An arginine-rich protein surface poses a particular chemical problem: its side chains are long, flexible and positively charged, and a binder must pay to strip water from any that it buries. The site examined here, on the protein component of ribonuclease P from Chloroflexota, combines such arginines with a few nonpolar strand residues. The binder is a nanobody. Structures and changes in binding alike come from computation, and none has been checked by experiment.

Target sequence: MHKKHRLRANADIERLRREGRSQAHPLLVILMLPNDREISRFGFAVGRRIGNAARRNQIKRRMREAVRHRLARQEVSSGWDVLLIARRPIAEASYQQVDEAIGLLLRRAKLVNEGLL

Starting nanobody: QVQLVESGGGLVQTGDSLRLSCAASGRSSGDLAMGWFRQAPGKERELVAAISKDGSSTYYADFAKGRFTISRDNAKNMLYLRMSSLKPEDTAVYYCAATPDTETDIDPEEVVYWGQGTQVTVSS

A model of the two together, with the target as the first chain:
Amino acid sequence: MHKKHRLRANADIERLRREGRSQAHPLLVILMLPNDREISRFGFAVGRRIGNAARRNQIKRRMREAVRHRLARQEVSSGWDVLLIARRPIAEASYQQVDEAIGLLLRRAKLVNEGLL
Amino acid sequence: QVQLVESGGGLVQTGDSLRLSCAASGRSSGDLAMGWFRQAPGKERELVAAISKDGSSTYYADFAKGRFTISRDNAKNMLYLRMSSLKPEDTAVYYCAATPDTETDIDPEEVVYWGQGTQVTVSS
């Protein structure tokens, strides 16, 4: 995923956890808040209860890829900061299940570009 | 969406009691496990106590057992922490937290909603 789409600053993530709107799925939650930018940015949180460091990094990579291919297809609305928070059942999910959950959550949150449907 | 607002912090003496409150607004908090975390300067945010969505299960950190009591009132969307026998080492910012997960041993990364925190200062 291109660096311009990465949400990394702790202050921005803390603001999302205080003020963001959420959409929940059994595998993950998204938090979202408008930003003052021309692009959307994405952050990923995976708690230590989900697995060891290698497993947590694998889960982060799967979530990042599911977002990346949608960004490459211009399917995601601009101007949003979004945090994806893994829930514990994600440890048993396939990539396909994670990908479908992210697609569903982005649609429910109205972060999908109009006119591409 | 849920917003959490803490209150009840302040300056107290060693041995005093204090009750923290957390008001949850927006959608009902009754589908969420909730808890209290604290953070002293230069330290990581640590779990103090947590309570399941229906109130049937609780968790307490070792330093809190026997001194602190977590409770909730789902009709009012309120979470409480009664702290007794306070010590200077309890000095911290206390944060309300909520997550849709059912486990009470909550990791900070699993928390979905945080409050802004309320300062508790215990003087000797």
């Amino acid at each position: 995923m291109h660096k311009k789409h990465r949400l990394r600053a702790n202050a921005d993530i803390e603001r999302l956890r205080r003020e963001g709107r959420s959409q929940a799925h059994p595998l993950l939650v998204i938090l979202m808040l408008p930003n003052d930018r021309e692009i959307s940015r994405f952050g990923f949180a995976v708690g230590r209860r989900i697995g060891n460091a290698a497993r947590r990094n694998q889960i982060k990579r799967r979530m990042r890829e599911a977002v990346r291919h949608r960004l490459a297809r211009q399917e995601v609305s601009s101007g949003w900061d979004v945090l994806l928070i893994a829930r514990r059942p994600i440890a048993e999910a396939s990539y396909q299940q994670v990908d479908e959950a992210i697609g569903l959550l982005l649609r429910r949150a109205k972060l999908v570009n109009e006119g591409l449907l | 969406q849920v917003q959490l607002v803490e209150s009840g912090g302040g300056l107290v003496q060693t041995g005093d009691s204090l009750r923290l409150s957390c008001a949850a607004s927006g959608r009902s908090s009754g589908d969420l496990a909730m808890g209290w975390f604290r953070q002293a300067p230069g330290k990581e945010r640590e779990l103090v106590a947590a309570i399941s969505k229906d109130g049937s299960s609780t968790y307490y950190a070792d330093f809190a057992k026997g001194r602190f009591t977590i409770s909730r009132d789902n009709a009012k969307n309120m979470l409480y922490l009664r702290m007794s026998s306070l010590k200077p080492e309890d000095t911290a910012v206390y944060y309300c937290a909520a997550t849709p997960d059912t486990e009470t041993d909550i990791d900070p990364e699993e928390v979905v909603y945080w409050g802004q925190g309320t300062q508790v200062t215990v003087s000797s």

Residues are numbered sequentially along each chain, without an antibody numbering scheme. The starting nanobody binds mainly through CDR3, its third variable loop, where D101, D105 and E110 form salt bridges with the target's R87, R49 and R88, respectively. Every mutation is in the binder, and each mutant is built on and compared with the parent, the best design up to that point. Mutations lie in CDR3 unless stated otherwise.

E103→N + D107→Y + P108→A + Y113→Q is predicted to yield a much looser binder. In the parent, E103 rests against the target's R88, D107 hydrogen-bonds to its R48 backbone, P108 grazes its R17, and Y113 hydrogen-bonds to its S22. The mutant cannot be placed reliably, so its contacts are unknown. Losing two acids and an aromatic ring may all contribute.

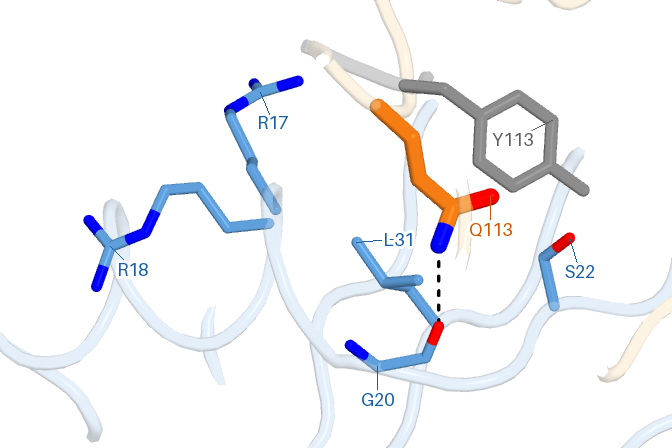
Y113→Q is shown near the target's R17, R18, G20, S22 and L31, with the old side chain gray, the new one orange and target residues blue. Dashes in these pictures mark polar contacts in a single prediction; the text follows the consensus of the predictions, so the two can differ.

The predicted affinity of the P100→I + D107→H mutant decreases. I100 lies against the target's A24 and V29 but lacks proline's backbone hydrogen bond to R87. H107 touches the target's R48 without the hydrogen bond that aspartate makes to its backbone. The new packing apparently fails to repay the lost polar contacts, although the two mutations cannot be separated.

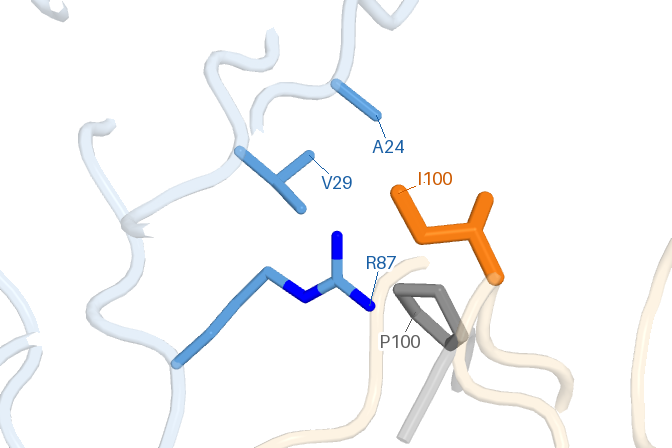
P100→I is shown with the target's A24, V29 and R87.

E109→R + V112→A is a large setback for predicted binding, and no dependable pose emerges. The parent's E109 lies against the target's G47, while V112 covers a nonpolar patch formed by its V29, L31 and I85. Arginine brings positive charge to a positive surface and alanine offers less to bury, so either could be responsible.

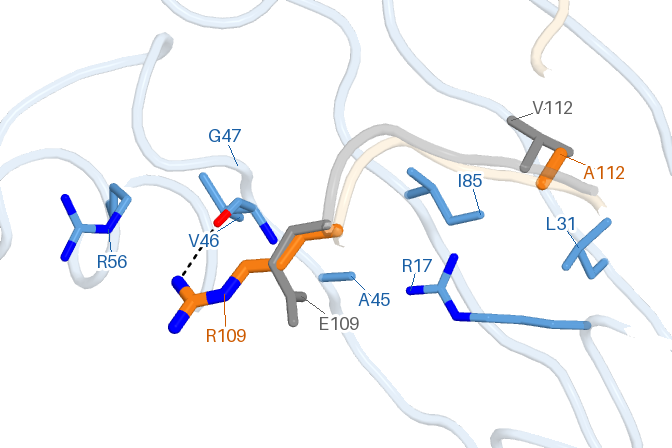
E109→R and V112→A are shown with target residues including L31, V46, G47 and I85.

The D105→W + P108→K + V111→G + V112→D mutant is expected to be far less able to bind, and its position on the target is unresolved. It gives up the D105 salt bridge to the target's R49, adds a positive charge and puts an acid where valine meets the nonpolar patch. V111 bonds to the target's R17 through its backbone, which glycine retains but may make too flexible.

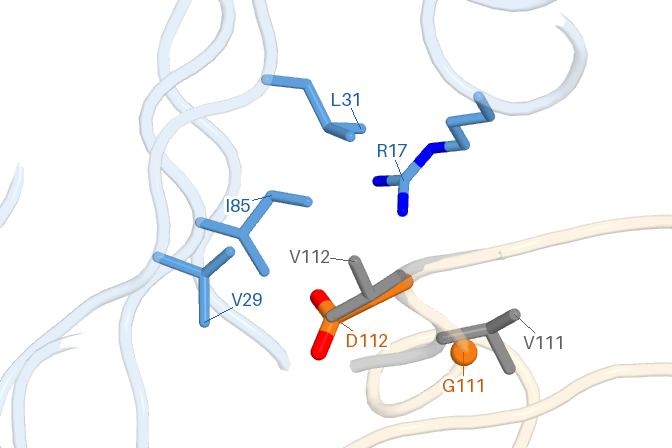
V112→D and V111→G, laid onto the parent's pose, are shown with the target's R17, V29, L31 and I85.

T102→D yields a binder predicted to be about equivalent to the parent, and it is not retained. Neither residue makes a lasting contact with the target. Extra negative charge seems to offer little when it has no partner.

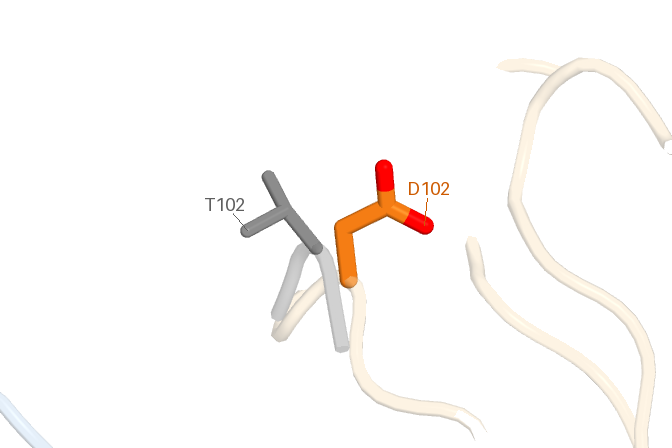
T102→D is shown, with no target residue close enough to be drawn.

Computed affinity falls sharply for the E110→H + Y113→Q mutant, which has no trustworthy pose. Mostly neutral histidine cannot reproduce the glutamate's salt bridge to the target's R88, and glutamine may not reach its S22 as tyrosine does. The loss cannot be apportioned between them.

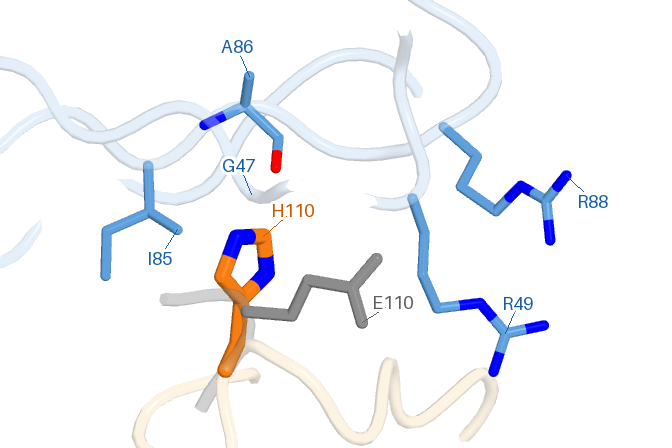
E110→H is shown with the target's G47, R49, I85, A86 and R88.

Introduced alone, E110→Y is a major setback for predicted binding. The model again cannot settle on a pose, but here a single mutation accounts for it. A bulky neutral ring replaces the carboxylate paired with the target's R88, suggesting that this position needs the charge, the slimmer shape or both.

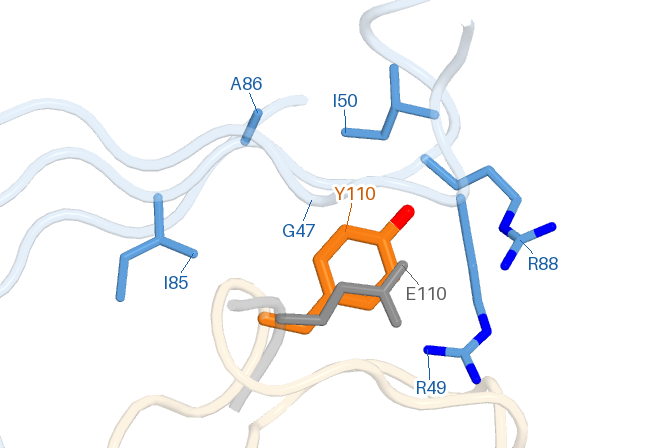
E110→Y is shown with target residues including G47, R49, I85 and R88.

P100→D + D105→W + E110→Y + V112→E is predicted to leave the nanobody much less able to bind, with no well-defined complex. E110→Y is already damaging alone, so the result says little about the others. The new acids, replacing residues that touch the target's R87 and nonpolar patch, evidently do not make up for those removed opposite its R49 and R88.

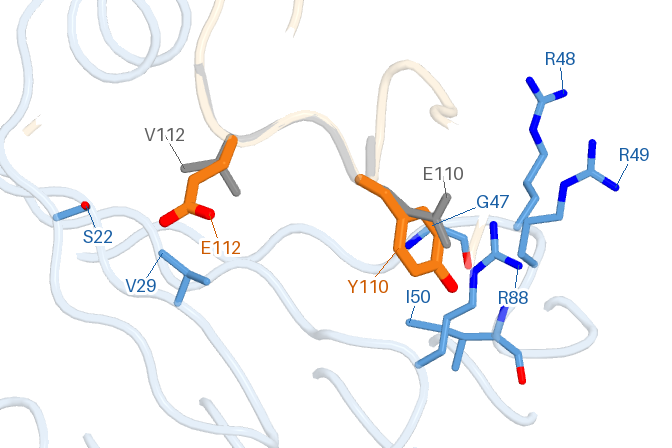
E110→Y and V112→E, laid onto the parent's pose, are shown with target residues including V29, R49 and R88.

D101→E + D105→G + E109→S + E110→M gives a far looser binder in the prediction, and its contacts cannot be assigned. Position 101 stays acidic, but three other carboxylates disappear, including those paired with the target's R49 and R88. Their loss is the likeliest explanation.

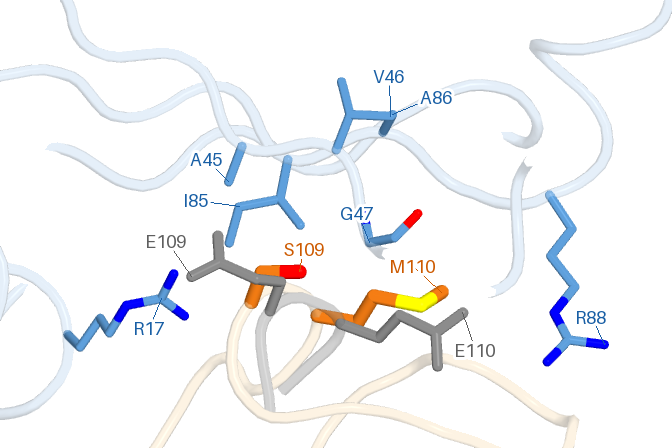
E109→S and E110→M are shown with target residues including V46, G47 and R88.

The D101→Q mutant's predicted affinity increases, and it becomes the parent. Aspartate forms a salt bridge with the target's R87, whereas glutamine only brushes its R88. The contacts do not explain the gain. One possibility is that the salt bridge does not repay the cost of taking aspartate out of water.

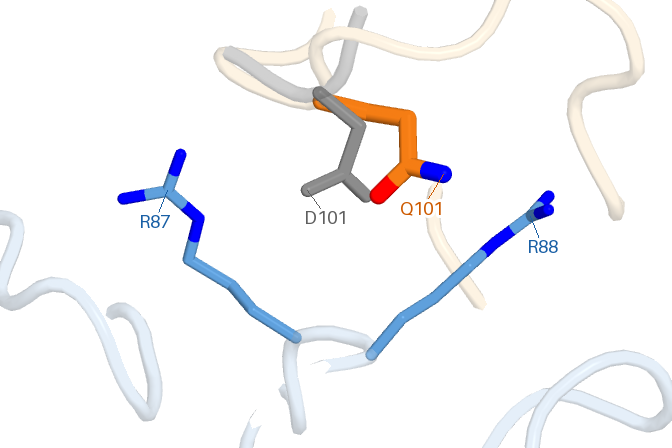
D101→Q is shown with the target's R87 and R88.

S29→F + P100→L improves predicted binding, and both mutations are carried forward. Binder position 29, in CDR1, makes no persistent contact before or after. Like proline in this parent, L100 touches the target's V29 and keeps the backbone hydrogen bond to R87, which I100 lacks in the earlier mutant. Q101 now hydrogen-bonds to the target's A86 backbone and lies against R87. The loop may be seated better, but neither mutation can be credited alone.

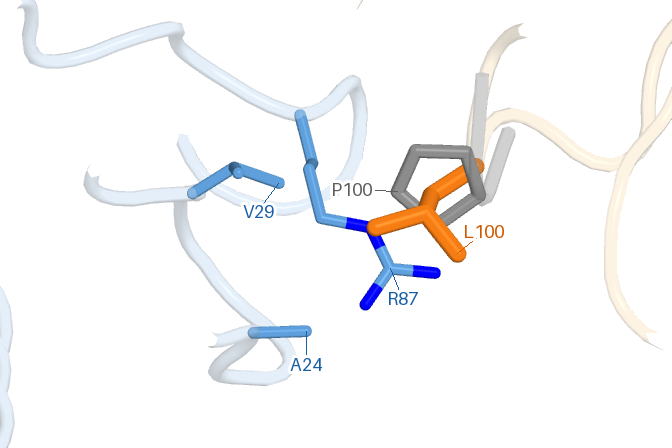
P100→L is shown with the target's A24, V29 and R87.

The S28→G + L32→Y + S57→T + E103→K mutant is expected to be better able to bind, and it becomes the parent. Positions 28 in CDR1 and 57 in CDR2 remain out of steady contact, while Y32 in CDR1 newly skims the target's S22. K103 hardly reaches the target's R88, giving up the salt bridge that E103 makes in the parent. Meanwhile, Q101 settles against that arginine, and Y113 gains a hydrogen bond to the target's G20 backbone and contact with L31. These indirect changes may underlie the gain, which cannot be traced to one mutation.

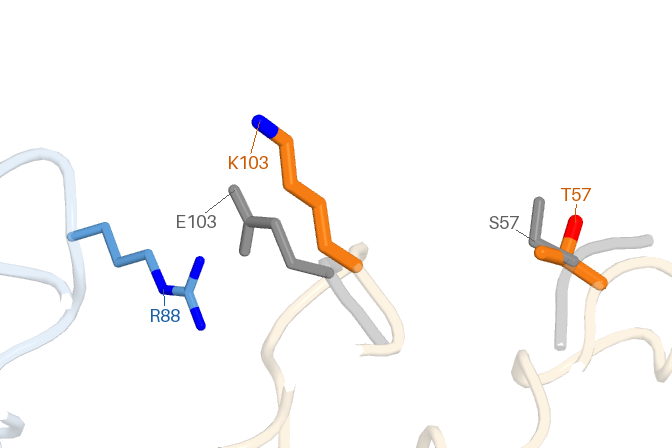
E103→K and S57→T are shown with the target's R88.

Q101→S + Y113→N yields a much looser binder by prediction, without a credible pose. Both side chains become shorter. Serine probably loses glutamine's contact with the target's R88, and asparagine is unlikely to span G20, S22 and L31 on the target as tyrosine does.

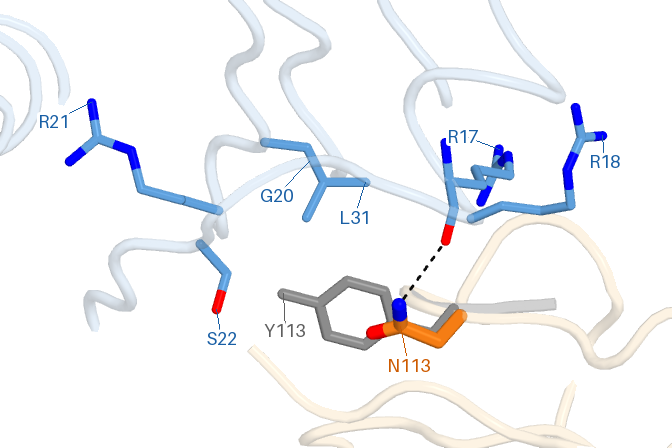
Y113→N is shown with target residues including G20, S22 and L31.

Predicted affinity is roughly maintained in the S56→G + T99→S + K103→E + T104→P mutant, and the parent is kept. Positions 56 (in CDR2), 99 and 104 have no stable contact in either form. E103 restores the salt bridge to the target's R88 without a net benefit, so that pairing appears dispensable unless the other mutations mask its effect.

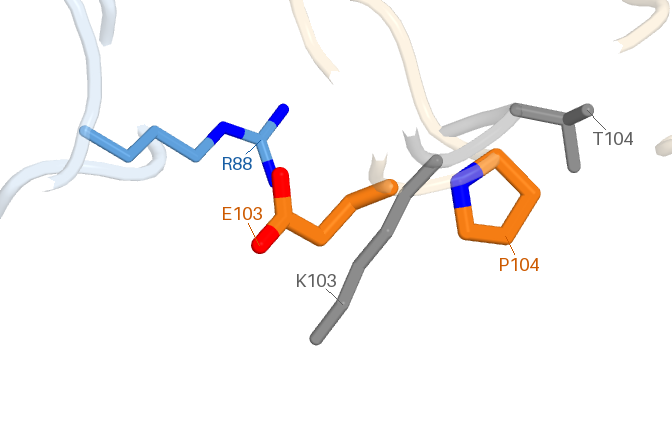
K103→E and T104→P are shown with the target's R88.

Y32→F + L100→I + E109→Y + Y113→L is a severe setback for computed binding and leaves the pose uncertain. The parent's Y32 lightly touches the target's S22, L100 bonds to R87 through its backbone, and E109 lies along V46 and G47. Leucine at 113 cannot make tyrosine's side-chain hydrogen bonds, and the ring at 109 replaces an acid with bulk. Both are plausible causes, though neither is isolated.

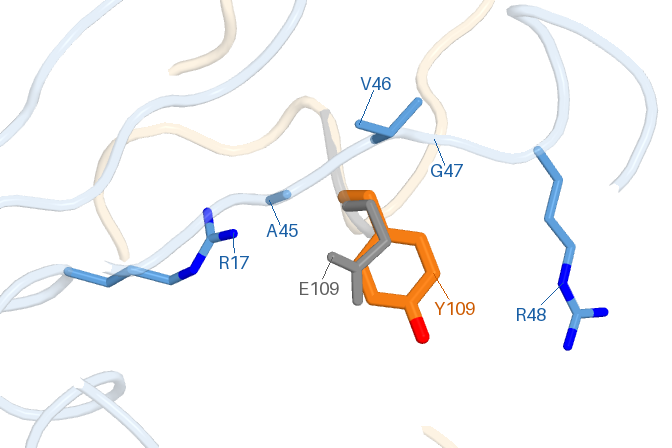
E109→Y is shown with the target's R17, A45, V46, G47 and R48.

The best design overall carries S28→G + S29→F + L32→Y + S57→T + P100→L + D101→Q + E103→K. It is predicted to bind far better than the starting nanobody, and its interface is modelled with confidence.

Final nanobody: QVQLVESGGGLVQTGDSLRLSCAASGRGFGDYAMGWFRQAPGKERELVAAISKDGSTTYYADFAKGRFTISRDNAKNMLYLRMSSLKPEDTAVYYCAATLQTKTDIDPEEVVYWGQGTQVTVSS

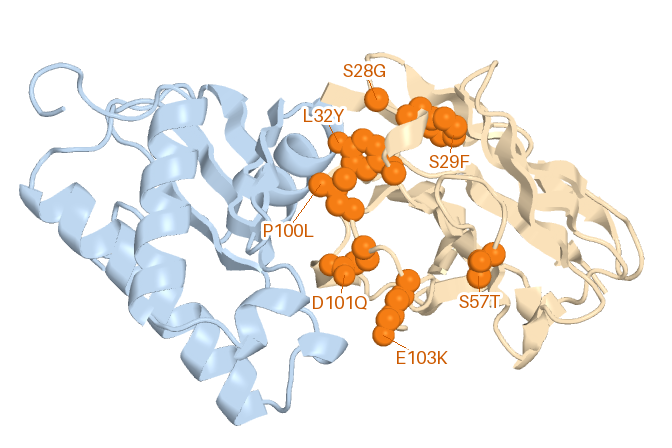
The final complex is shown with the target pale blue, the binder pale orange and side chains that differ from the start as orange spheres.

For this target, the predictions favor acids at particular sites: binder E110 opposite R88, D105 between R49 and R88, and D107 and E109 along the target's 46–48 segment. They also favor a nonpolar V112 against the target's V29, and Y113, which combines hydrogen bonds to G20 and S22 with packing against L31. Among these positions, only 110 is tested alone; the rest draw support from contacts and combined mutations. Binder V111 and framework W114 make backbone hydrogen bonds to the target's R17, and framework Q116 rests against its R18.

Not every arginine calls for an acid. The predictions prefer neutral glutamine to aspartate at binder position 101, accept either charge at 103 and show no gain from aspartate at 102. Leucine suits position 100 in a design that preserves the backbone bond to the target's R87. The changes to avoid are tyrosine at 110 and, less certainly, removing the other core acids, shrinking or charging V112, or replacing Y113 with a smaller side chain.